The target is an FeS cluster biogenesis domain-containing protein from Bacillota.

Target sequence: MKINITNTAKENLDKILEASGKEYFKLVPGSRSCCDIIFTLVASDKSENDKMYENDKYKFLIEEDLDGIYDKIDVDYITEGFTKGFSIVAK

Starting nanobody, numbered sequentially along the chain: EVQLVESGGGLVQAGGSLGLSCSASGLTVSDYDMGWYRQAPGKQREFVARIYNDGDILYADTVKGRFTISRDNAKNTVYLQMNSLKPEDTAVYYCSSGLFNVIFYWGQGTLVTVSS

Predicted complex (target, then binder):
């Protein structure tokens, strides 16, 4: 599984780490749209059942039951439209 | 230290109503996006409702027109009023707090059972 992070997303992930005091971002499935799965990020501690993936300094968690299902996860930060922050899409 | 404590869950008949509360400590609810998620047995946790820090509200399609999210800033509490309940609404309901579509904290959950 590969995690892609835009530059705008990286800038804002740094702010979340500072604000939350947490070390990890857990990927939680939120909804499904056509061919995509929409995720929510959870600033989190790591639990036993979490698989960790790292991109740059950013550490992402996914539950073991979901690991290996998705090939790519795109992390973006969007300030326009009805999206008010991070946009996390998996294929 | 942040804590979110849900209350108000219980057994209710289909067509009935139930009000949930989420008391927050360690944060001010008006500074955050507050929300409700639910998880039925054997299913993934799903979004129910969110009230953004600016007051905008979003509902899942499955609950629009039946559920109402609100907050009382003076009591530092978020509510979920659930009307016209269906057996499919049976789940553990979790309060959440976050910003920028990131969740920072969850509550422990409160069980809602809707009988037919």
């Amino acid at each position: 599984m590969k995690i892609n992070i835009t530059n705008t997303a990286k800038e804002n992930l740094d702010k979340i780490l500072e604000a939350s005091g947490k070390e990890y971002f857990k990927l939680v499935p939120g909804s499904r749209s056509c061919c995509d799965i929409i995720f929510t990020l959870v600033a989190s501690d790591k639990s036993e059942n979490d698989k960790m993936y790292e991109n740059d300094k950013y550490k992402f968690l996914i539950e073991e039951d979901l690991d290996g299902i998705y090939d790519k996860i795109d992390v973006d930060y969007i300030t326009e439209g009805f999206t008010k922050g991070f946009s996390i899409v998996a294929k | 230290e942040v804590q979110l404590v849900e209350s108000g869950g219980g057994l209710v008949q289909a067509g009935g109503s139930l009000g949930l509360s989420c008391s927050a400590s360690g944060l001010t609810v008006s500074d955050y996006d507050m929300g409700w998620y639910r998880q039925a047995p054997g299913k993934q946790r799903e979004f129910v409702a969110r009230i953004y820090n600016d007051g905008d509200i979003l509902y899942a399609d499955t609950v629009k027109g039946r559920f109402t999210i609100s907050r009382d800033n003076a009591k530092n509490t978020v509510y979920l009023q659930m009307n016209s309940l269906k057996p499919e609404d049976t789940a553990v309901y979790y309060c959440s707090s976050g910003l920028f579509n990131v969740i920072f904290y969850w509550g422990q959950g409160t069980l809602v059972t809707v009988s037919s």

All structures and binding effects described here are computed predictions, not experimental measurements.

The first variant, D56T+I103V+F104L, changes the nanobody's Asp56 in CDR2 and Ile103 and Phe104 in CDR3. Their original contacts are unknown, since the starting design cannot be placed reliably on the target. The predicted effect is negative. The variant has no dependable pose either, so there is no structural explanation, and the starting design remains the parent.

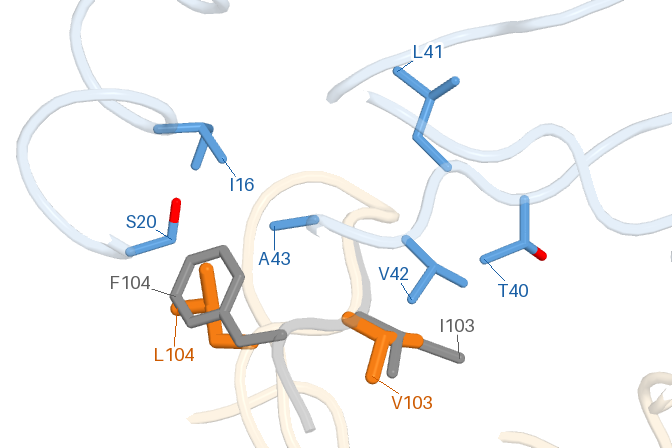
I103V and F104L near target Ile16, Ser20 and Thr40 to Ala43, with old side chains gray, new ones orange and target residues blue. The close-ups each come from a single predicted structure, whose polar contacts are dashed; some don't hold up in repeat predictions, and the text doesn't count them.

N101I+V102Y+I103W puts larger side chains at three consecutive CDR3 positions, again with no established contacts to go on. It underperforms the parent in silico. Its placement is just as uncertain, which leaves open whether the added bulk is responsible.

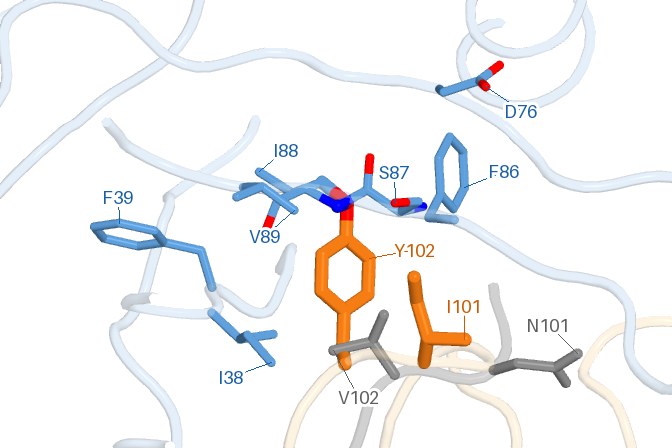
V102Y and N101I near target Ile38, Phe39 and Phe86 to Val89, with the old binder laid onto the new pose.

F100N exchanges an aromatic CDR3 residue, whose partners are likewise unknown, for a small amide. It is predicted to improve binding and becomes the parent. A defined pose now emerges: Asn100 packs against and hydrogen-bonds to the target's Tyr77, while its main chain bonds to that of the target's Phe86. Removing the ring probably lets CDR3 approach these strand residues closely enough for the backbones to pair.

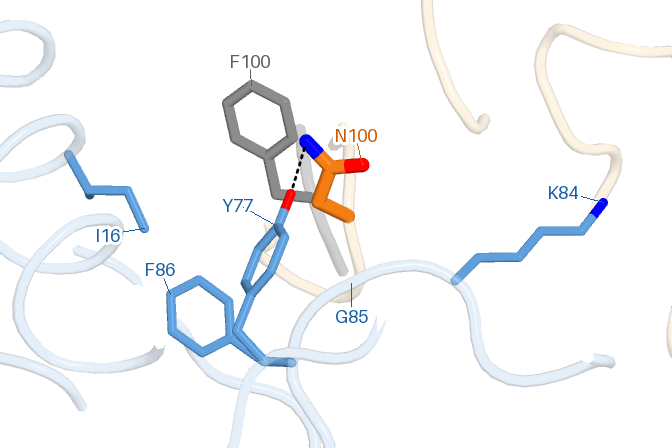
F100N beside target Ile16, Tyr77, Gly85 and Phe86.

F104V shortens a CDR3 side chain that only grazes Ile16 on the target's helix. The mutation is predicted to be severely damaging and is dropped. The pose becomes indeterminate, a larger consequence than so faint a contact explains.

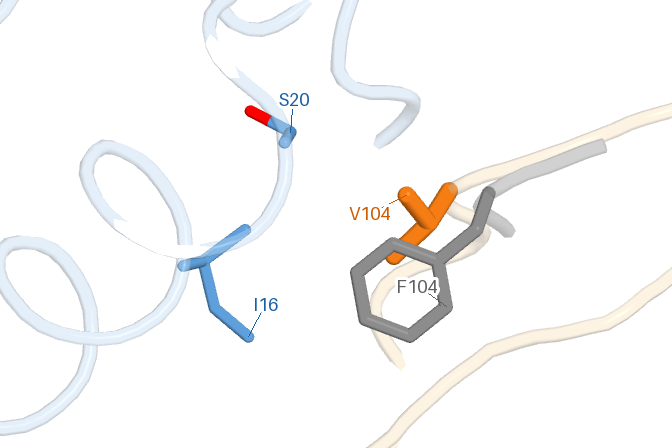
F104V beside target Ile16 and Ser20.

Y32M+N100G alters Tyr32 in CDR1, which has no consistent partner, and Asn100, which engages the target's Tyr77 and the Phe86 backbone. This variant is predicted to bind more weakly than the parent, and it has no reliable pose. Losing the amide's hold on Tyr77 may matter in this arrangement of the loop, although the two mutations are not tested separately.

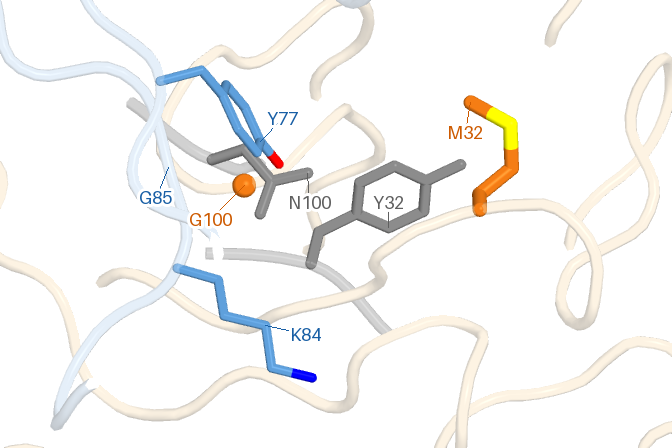
N100G and Y32M, with target Tyr77, Lys84 and Gly85.

Y32M+L99V pairs the same CDR1 mutation with a shorter side chain in CDR3; neither Tyr32 nor Leu99 touches the target consistently. The predicted effect is positive, and both mutations are carried forward. Met32 and Val99 make no regular contact either, but the nanobody's Phe104 now packs properly against the target's Ile16. The benefit seems indirect, perhaps a change in how CDR3 sits. Since Met32 is acceptable here, Gly100 looks the likelier cause of the previous setback.

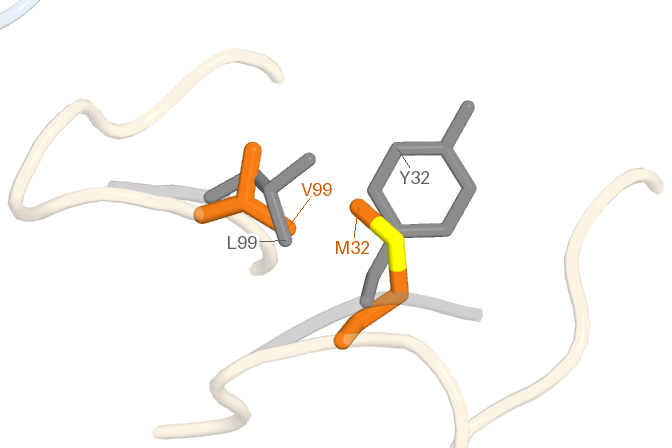
Y32M and L99V, with no target residue close enough to be drawn.

N100Y+I103M changes two CDR3 residues that pair with the target's backbone. Asn100 bonds to Phe86 and Tyr77 and packs on Tyr77 and Gly85; Ile103 bonds to Leu41 and lies against Thr40 and Val42. The pair is predicted to impair binding greatly, and no trustworthy pose survives. A ring at 100 may crowd the site, as suspected for the original phenylalanine, and methionine lacks the β-branching that suits an extended backbone at 103.

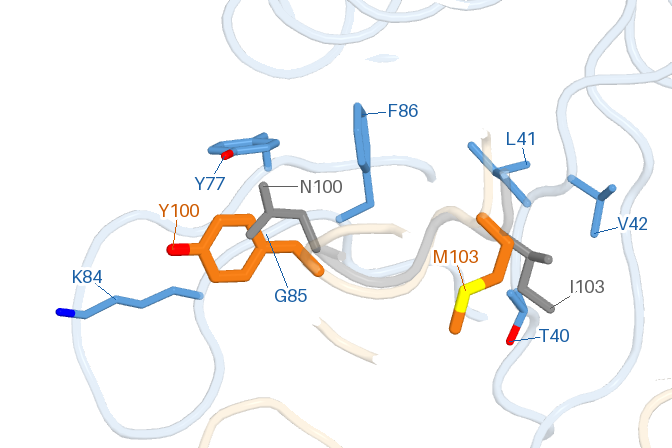
N100Y and I103M among target Thr40 to Val42, Tyr77 and Lys84 to Phe86.

N100M+I103V revisits those positions, with Asn100 still against the target's Tyr77, Gly85 and Phe86, and Ile103 along Thr40 to Val42. It outperforms the parent in silico and replaces it. Met100 gives up the hydrogen bonds but reaches the target's Asn12 and Ile16 as well as Tyr77. Val103 keeps the backbone bond to Leu41 and the packing on Val42, and adds a backbone bond to Ala43. The nanobody's Asn101 moves from target Phe39 and Thr40 to Gly85, while its framework Tyr37 packs on and hydrogen-bonds to Thr40. A flexible nonpolar chain reaching the helix and extended backbone pairing could each contribute.

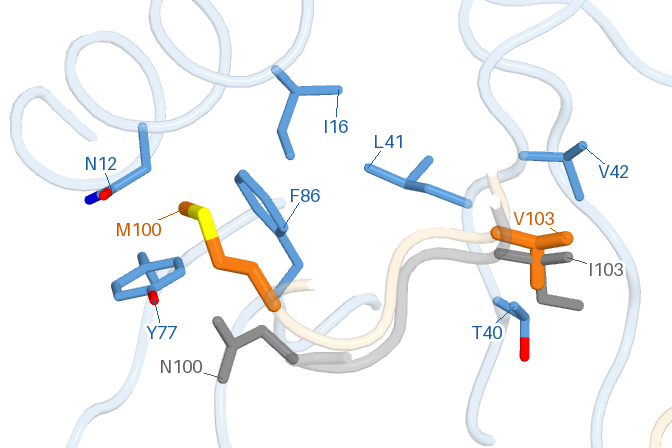
N100M and I103V among target Asn12, Ile16, Thr40 to Val42, Tyr77 and Phe86.

M100H+V103W introduces rings where Met100 meets the target's Asn12, Ile16 and Tyr77, and where Val103 runs along Leu41 to Ala43. It is predicted to bind much more weakly, and the complex is no longer well defined. Every design with an aromatic residue at either position has lacked a reliable pose, which suggests there is little room for rigid bulk.

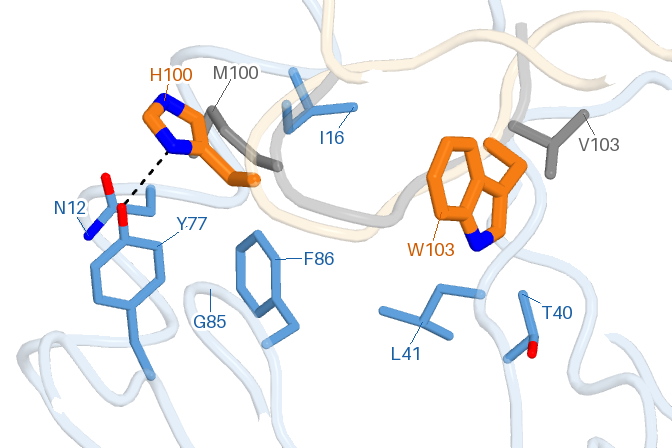
M100H and V103W near target Asn12, Ile16, Thr40, Leu41, Tyr77 and Phe86.

V29I+M100G+F104V changes Val29 in CDR1, which has no regular partner; Met100, which packs on the target's Asn12, Ile16 and Tyr77; and Phe104, which by now covers Ile16, Ala19, Ser20 and Ala43. The combination is predicted to be highly advantageous and becomes the parent.

The nanobody shifts on the target. Ile29 still makes no lasting contact, Gly100 just brushes Tyr77, Lys84 and Gly85, and Val104 rests on Ala19 and Ser20. The nanobody's Tyr37 leaves Thr40 and its Val102 leaves Val42. In exchange, Met32 reaches the target's Ala19, and CDR2 engages a target loop, with Tyr52 bonding to the Lys84 backbone and Leu58 packing on Thr83. Smaller CDR3 side chains plausibly permit this new seating, though no single mutation can be credited. Gly100 and Val104 each appeared in a rejected variant earlier, so their value evidently depends on the surrounding residues.

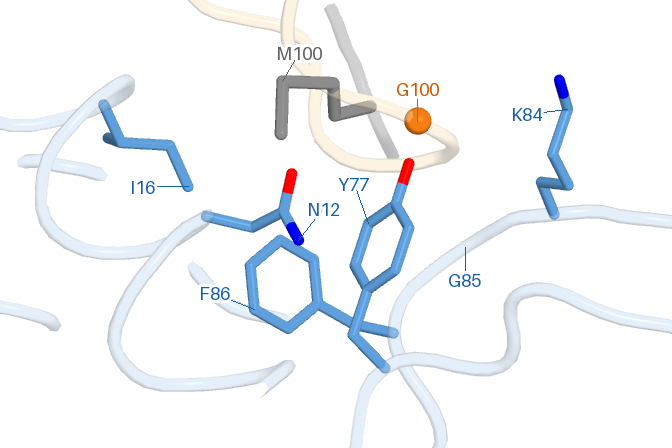
M100G beside target Asn12, Ile16, Tyr77 and Lys84 to Phe86.

R50Q+Y52P+V99L acts on both sides of this interface. In CDR2, Arg50 skims the target's Lys84, while Tyr52 packs on it and bonds to its backbone; Val99 sits against helix residues Asn12, Lys15 and Ile16. The predicted effect is strongly negative, with no credible pose. Proline cannot reproduce tyrosine's interactions and may distort CDR2, and leucine may be too long for the helix contact.

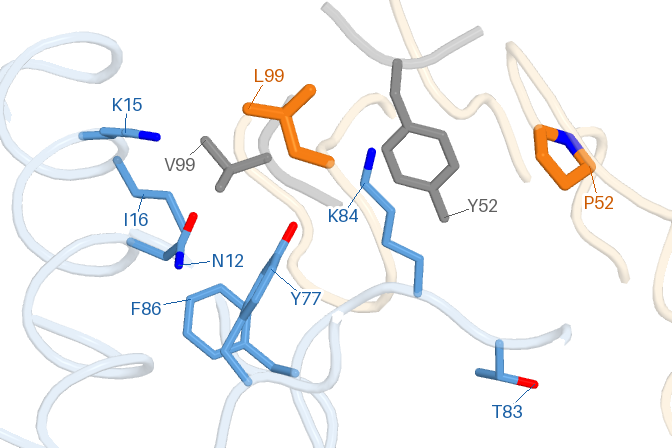
V99L and Y52P near target Asn12, Lys15, Ile16, Thr83 and Lys84.

L58Y+V99F+G100A enlarges Leu58, which packs on the target's Thr83; Val99, on Asn12, Lys15 and Ile16; and Gly100, lightly touching Tyr77, Lys84 and Gly85. It underperforms the parent by a wide margin in silico. Tyr58 hardly reaches Thr83, Phe99 trades Asn12 for Ala19, and Ala100 gains nothing over glycine. The nanobody's Met32 loses Ala19 and its Asn101 loses Gly85, suggesting that the extra volume loosens the neighbouring contacts.

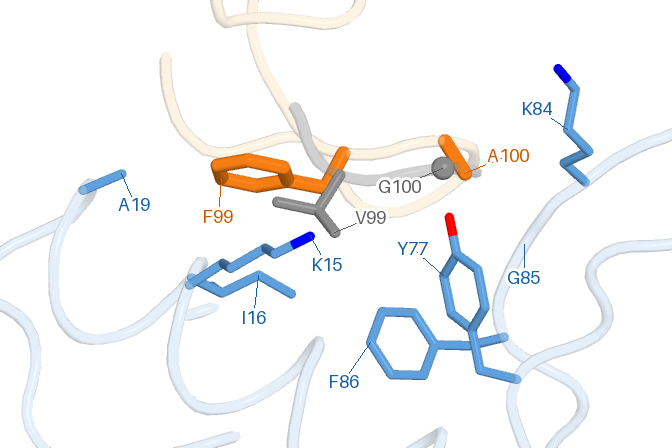
V99F and G100A near target Lys15, Ile16, Ala19, Tyr77 and Lys84 to Phe86.

R50Y+V102A replaces Arg50, at the fringe of the target's Lys84, and Val102, which nestles among its Ile16, Leu41 and Phe86. It is predicted to impair binding and is set aside. Tyr50 finds no consistent partner, Ala102 retains only Phe86, and the nanobody's Asn101 stops packing on Phe86. Alanine is probably too short to span this hydrophobic patch between helix and strands, though Tyr50 may share the cost.

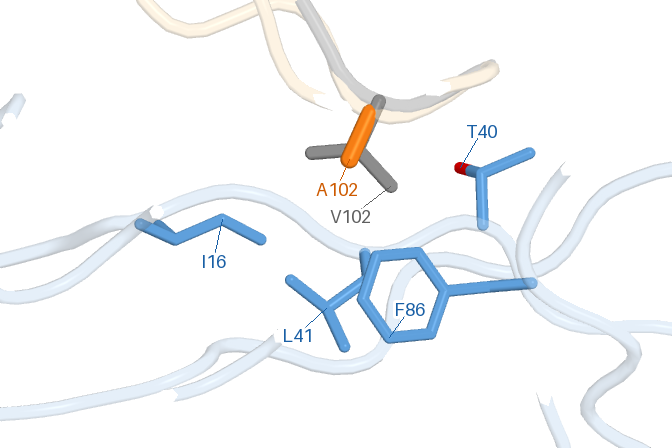
V102A among target Ile16, Thr40, Leu41 and Phe86.

N101W+Y105F removes two polar groups from CDR3. Asn101 packs on the target's Gly85 and Phe86 and bonds to the Phe86 backbone, while Tyr105 packs on Ala19 and bonds to its backbone. The variant is predicted to bind far more weakly. The pose shifts: Trp101 lies against target Gly30 and Ile38, pairing its backbone with Leu41, and Phe105 scarcely meets Ala19. The nanobody's Tyr37 returns to Thr40 and Val99 reaches Phe86, but Met32, Tyr52 and Leu58 lose the interactions they had gained. The two side-chain hydrogen bonds likely help fix the parent's orientation, and the indole may not fit there.

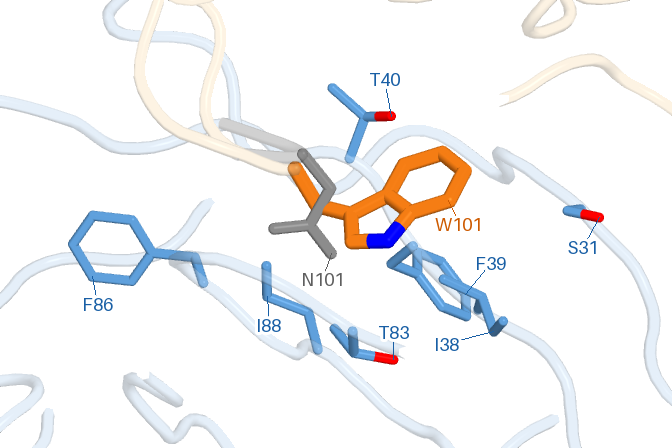
N101W near target Ile38 to Thr40, Thr83 and Phe86, with the old binder laid onto the new pose.

Y52D+L58D+V99I puts carboxylates where Tyr52 holds the target's Lys84 and Leu58 covers Thr83, and lengthens Val99 against Asn12, Lys15 and Ile16. The set is predicted to be very damaging, and it cannot be placed with any certainty. Acidic residues might seem suited to a lysine, but CDR2 already has Asp54 and Asp56 there. Further charge probably adds repulsion within CDR2 while sacrificing packing, and the part played by Ile99 is unresolved.

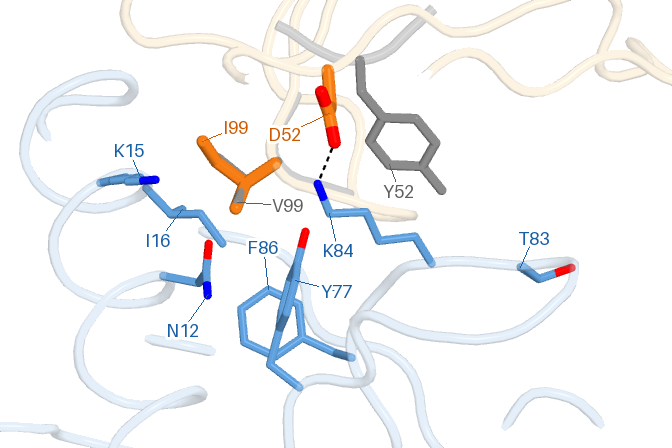
V99I and Y52D near target Asn12, Lys15, Ile16, Thr83 and Lys84.

Y52R+D54S changes two partners of the target's Lys84: Tyr52, with its packing and backbone hydrogen bond, and Asp54, which forms a salt bridge. The predicted effect is sharply negative, and the pose is lost. Removing an acid while adding a positive charge beside the lysine is a plausible cause, as is losing the tyrosine ring.

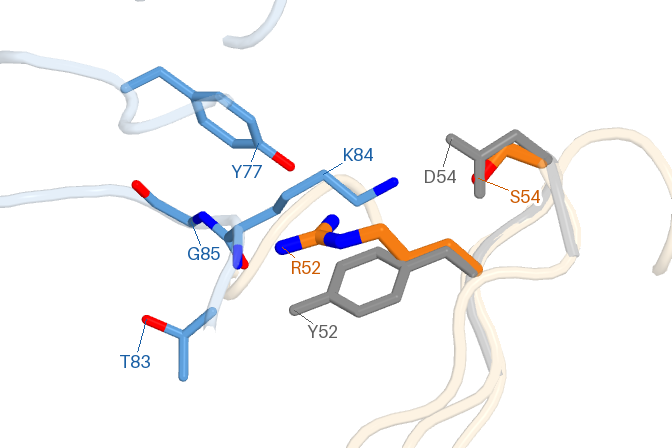
Y52R and D54S near target Tyr77 and Thr83 to Gly85, with the variant laid onto the earlier design's pose.

The best design overall is therefore the V29I+M100G+F104V variant, which differs from the start by V29I+Y32M+L99V+F100G+I103V+F104V. It has a confidently modelled interface and is predicted to bind much more tightly than the starting nanobody.

Final sequence: EVQLVESGGGLVQAGGSLGLSCSASGLTISDMDMGWYRQAPGKQREFVARIYNDGDILYADTVKGRFTISRDNAKNTVYLQMNSLKPEDTAVYYCSSGVGNVVVYWGQGTLVTVSS

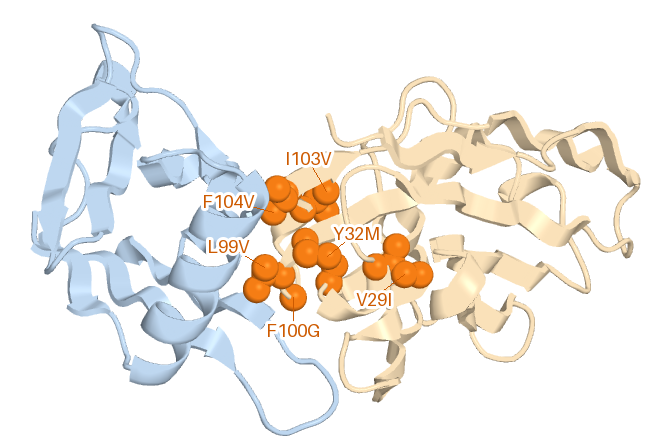
The final complex, with the target pale blue, the binder pale orange and the side chains that differ from the start as orange spheres.

The predictions favor a binder that engages the target's helix, the adjacent strands and the Lys84 loop together. On the helix, they favor compact nonpolar side chains, Val99 against Asn12, Lys15 and Ile16 and Val104 against Ala19 and Ser20, with Met32 and the hydrogen-bonding Tyr105 at Ala19. The patch formed by Ile16, Leu41 and Phe86 suits a hydrophobic residue such as Val102, and the Phe86 backbone a small polar partner such as Asn101. At the target loop, the preferred arrangement is Leu58 on Thr83, with Tyr52 packing on Lys84 and Asp54 and Asp56 meeting its charge.

Glycine at 100 and valine at 104 are favored in combination and in this background, not as general rules. The computed results argue against aromatic bulk at binder positions 99 to 103, shortening Val102, replacing Tyr52, and trading CDR2 packing for extra charge of either sign, although most of that evidence comes from mutations made together.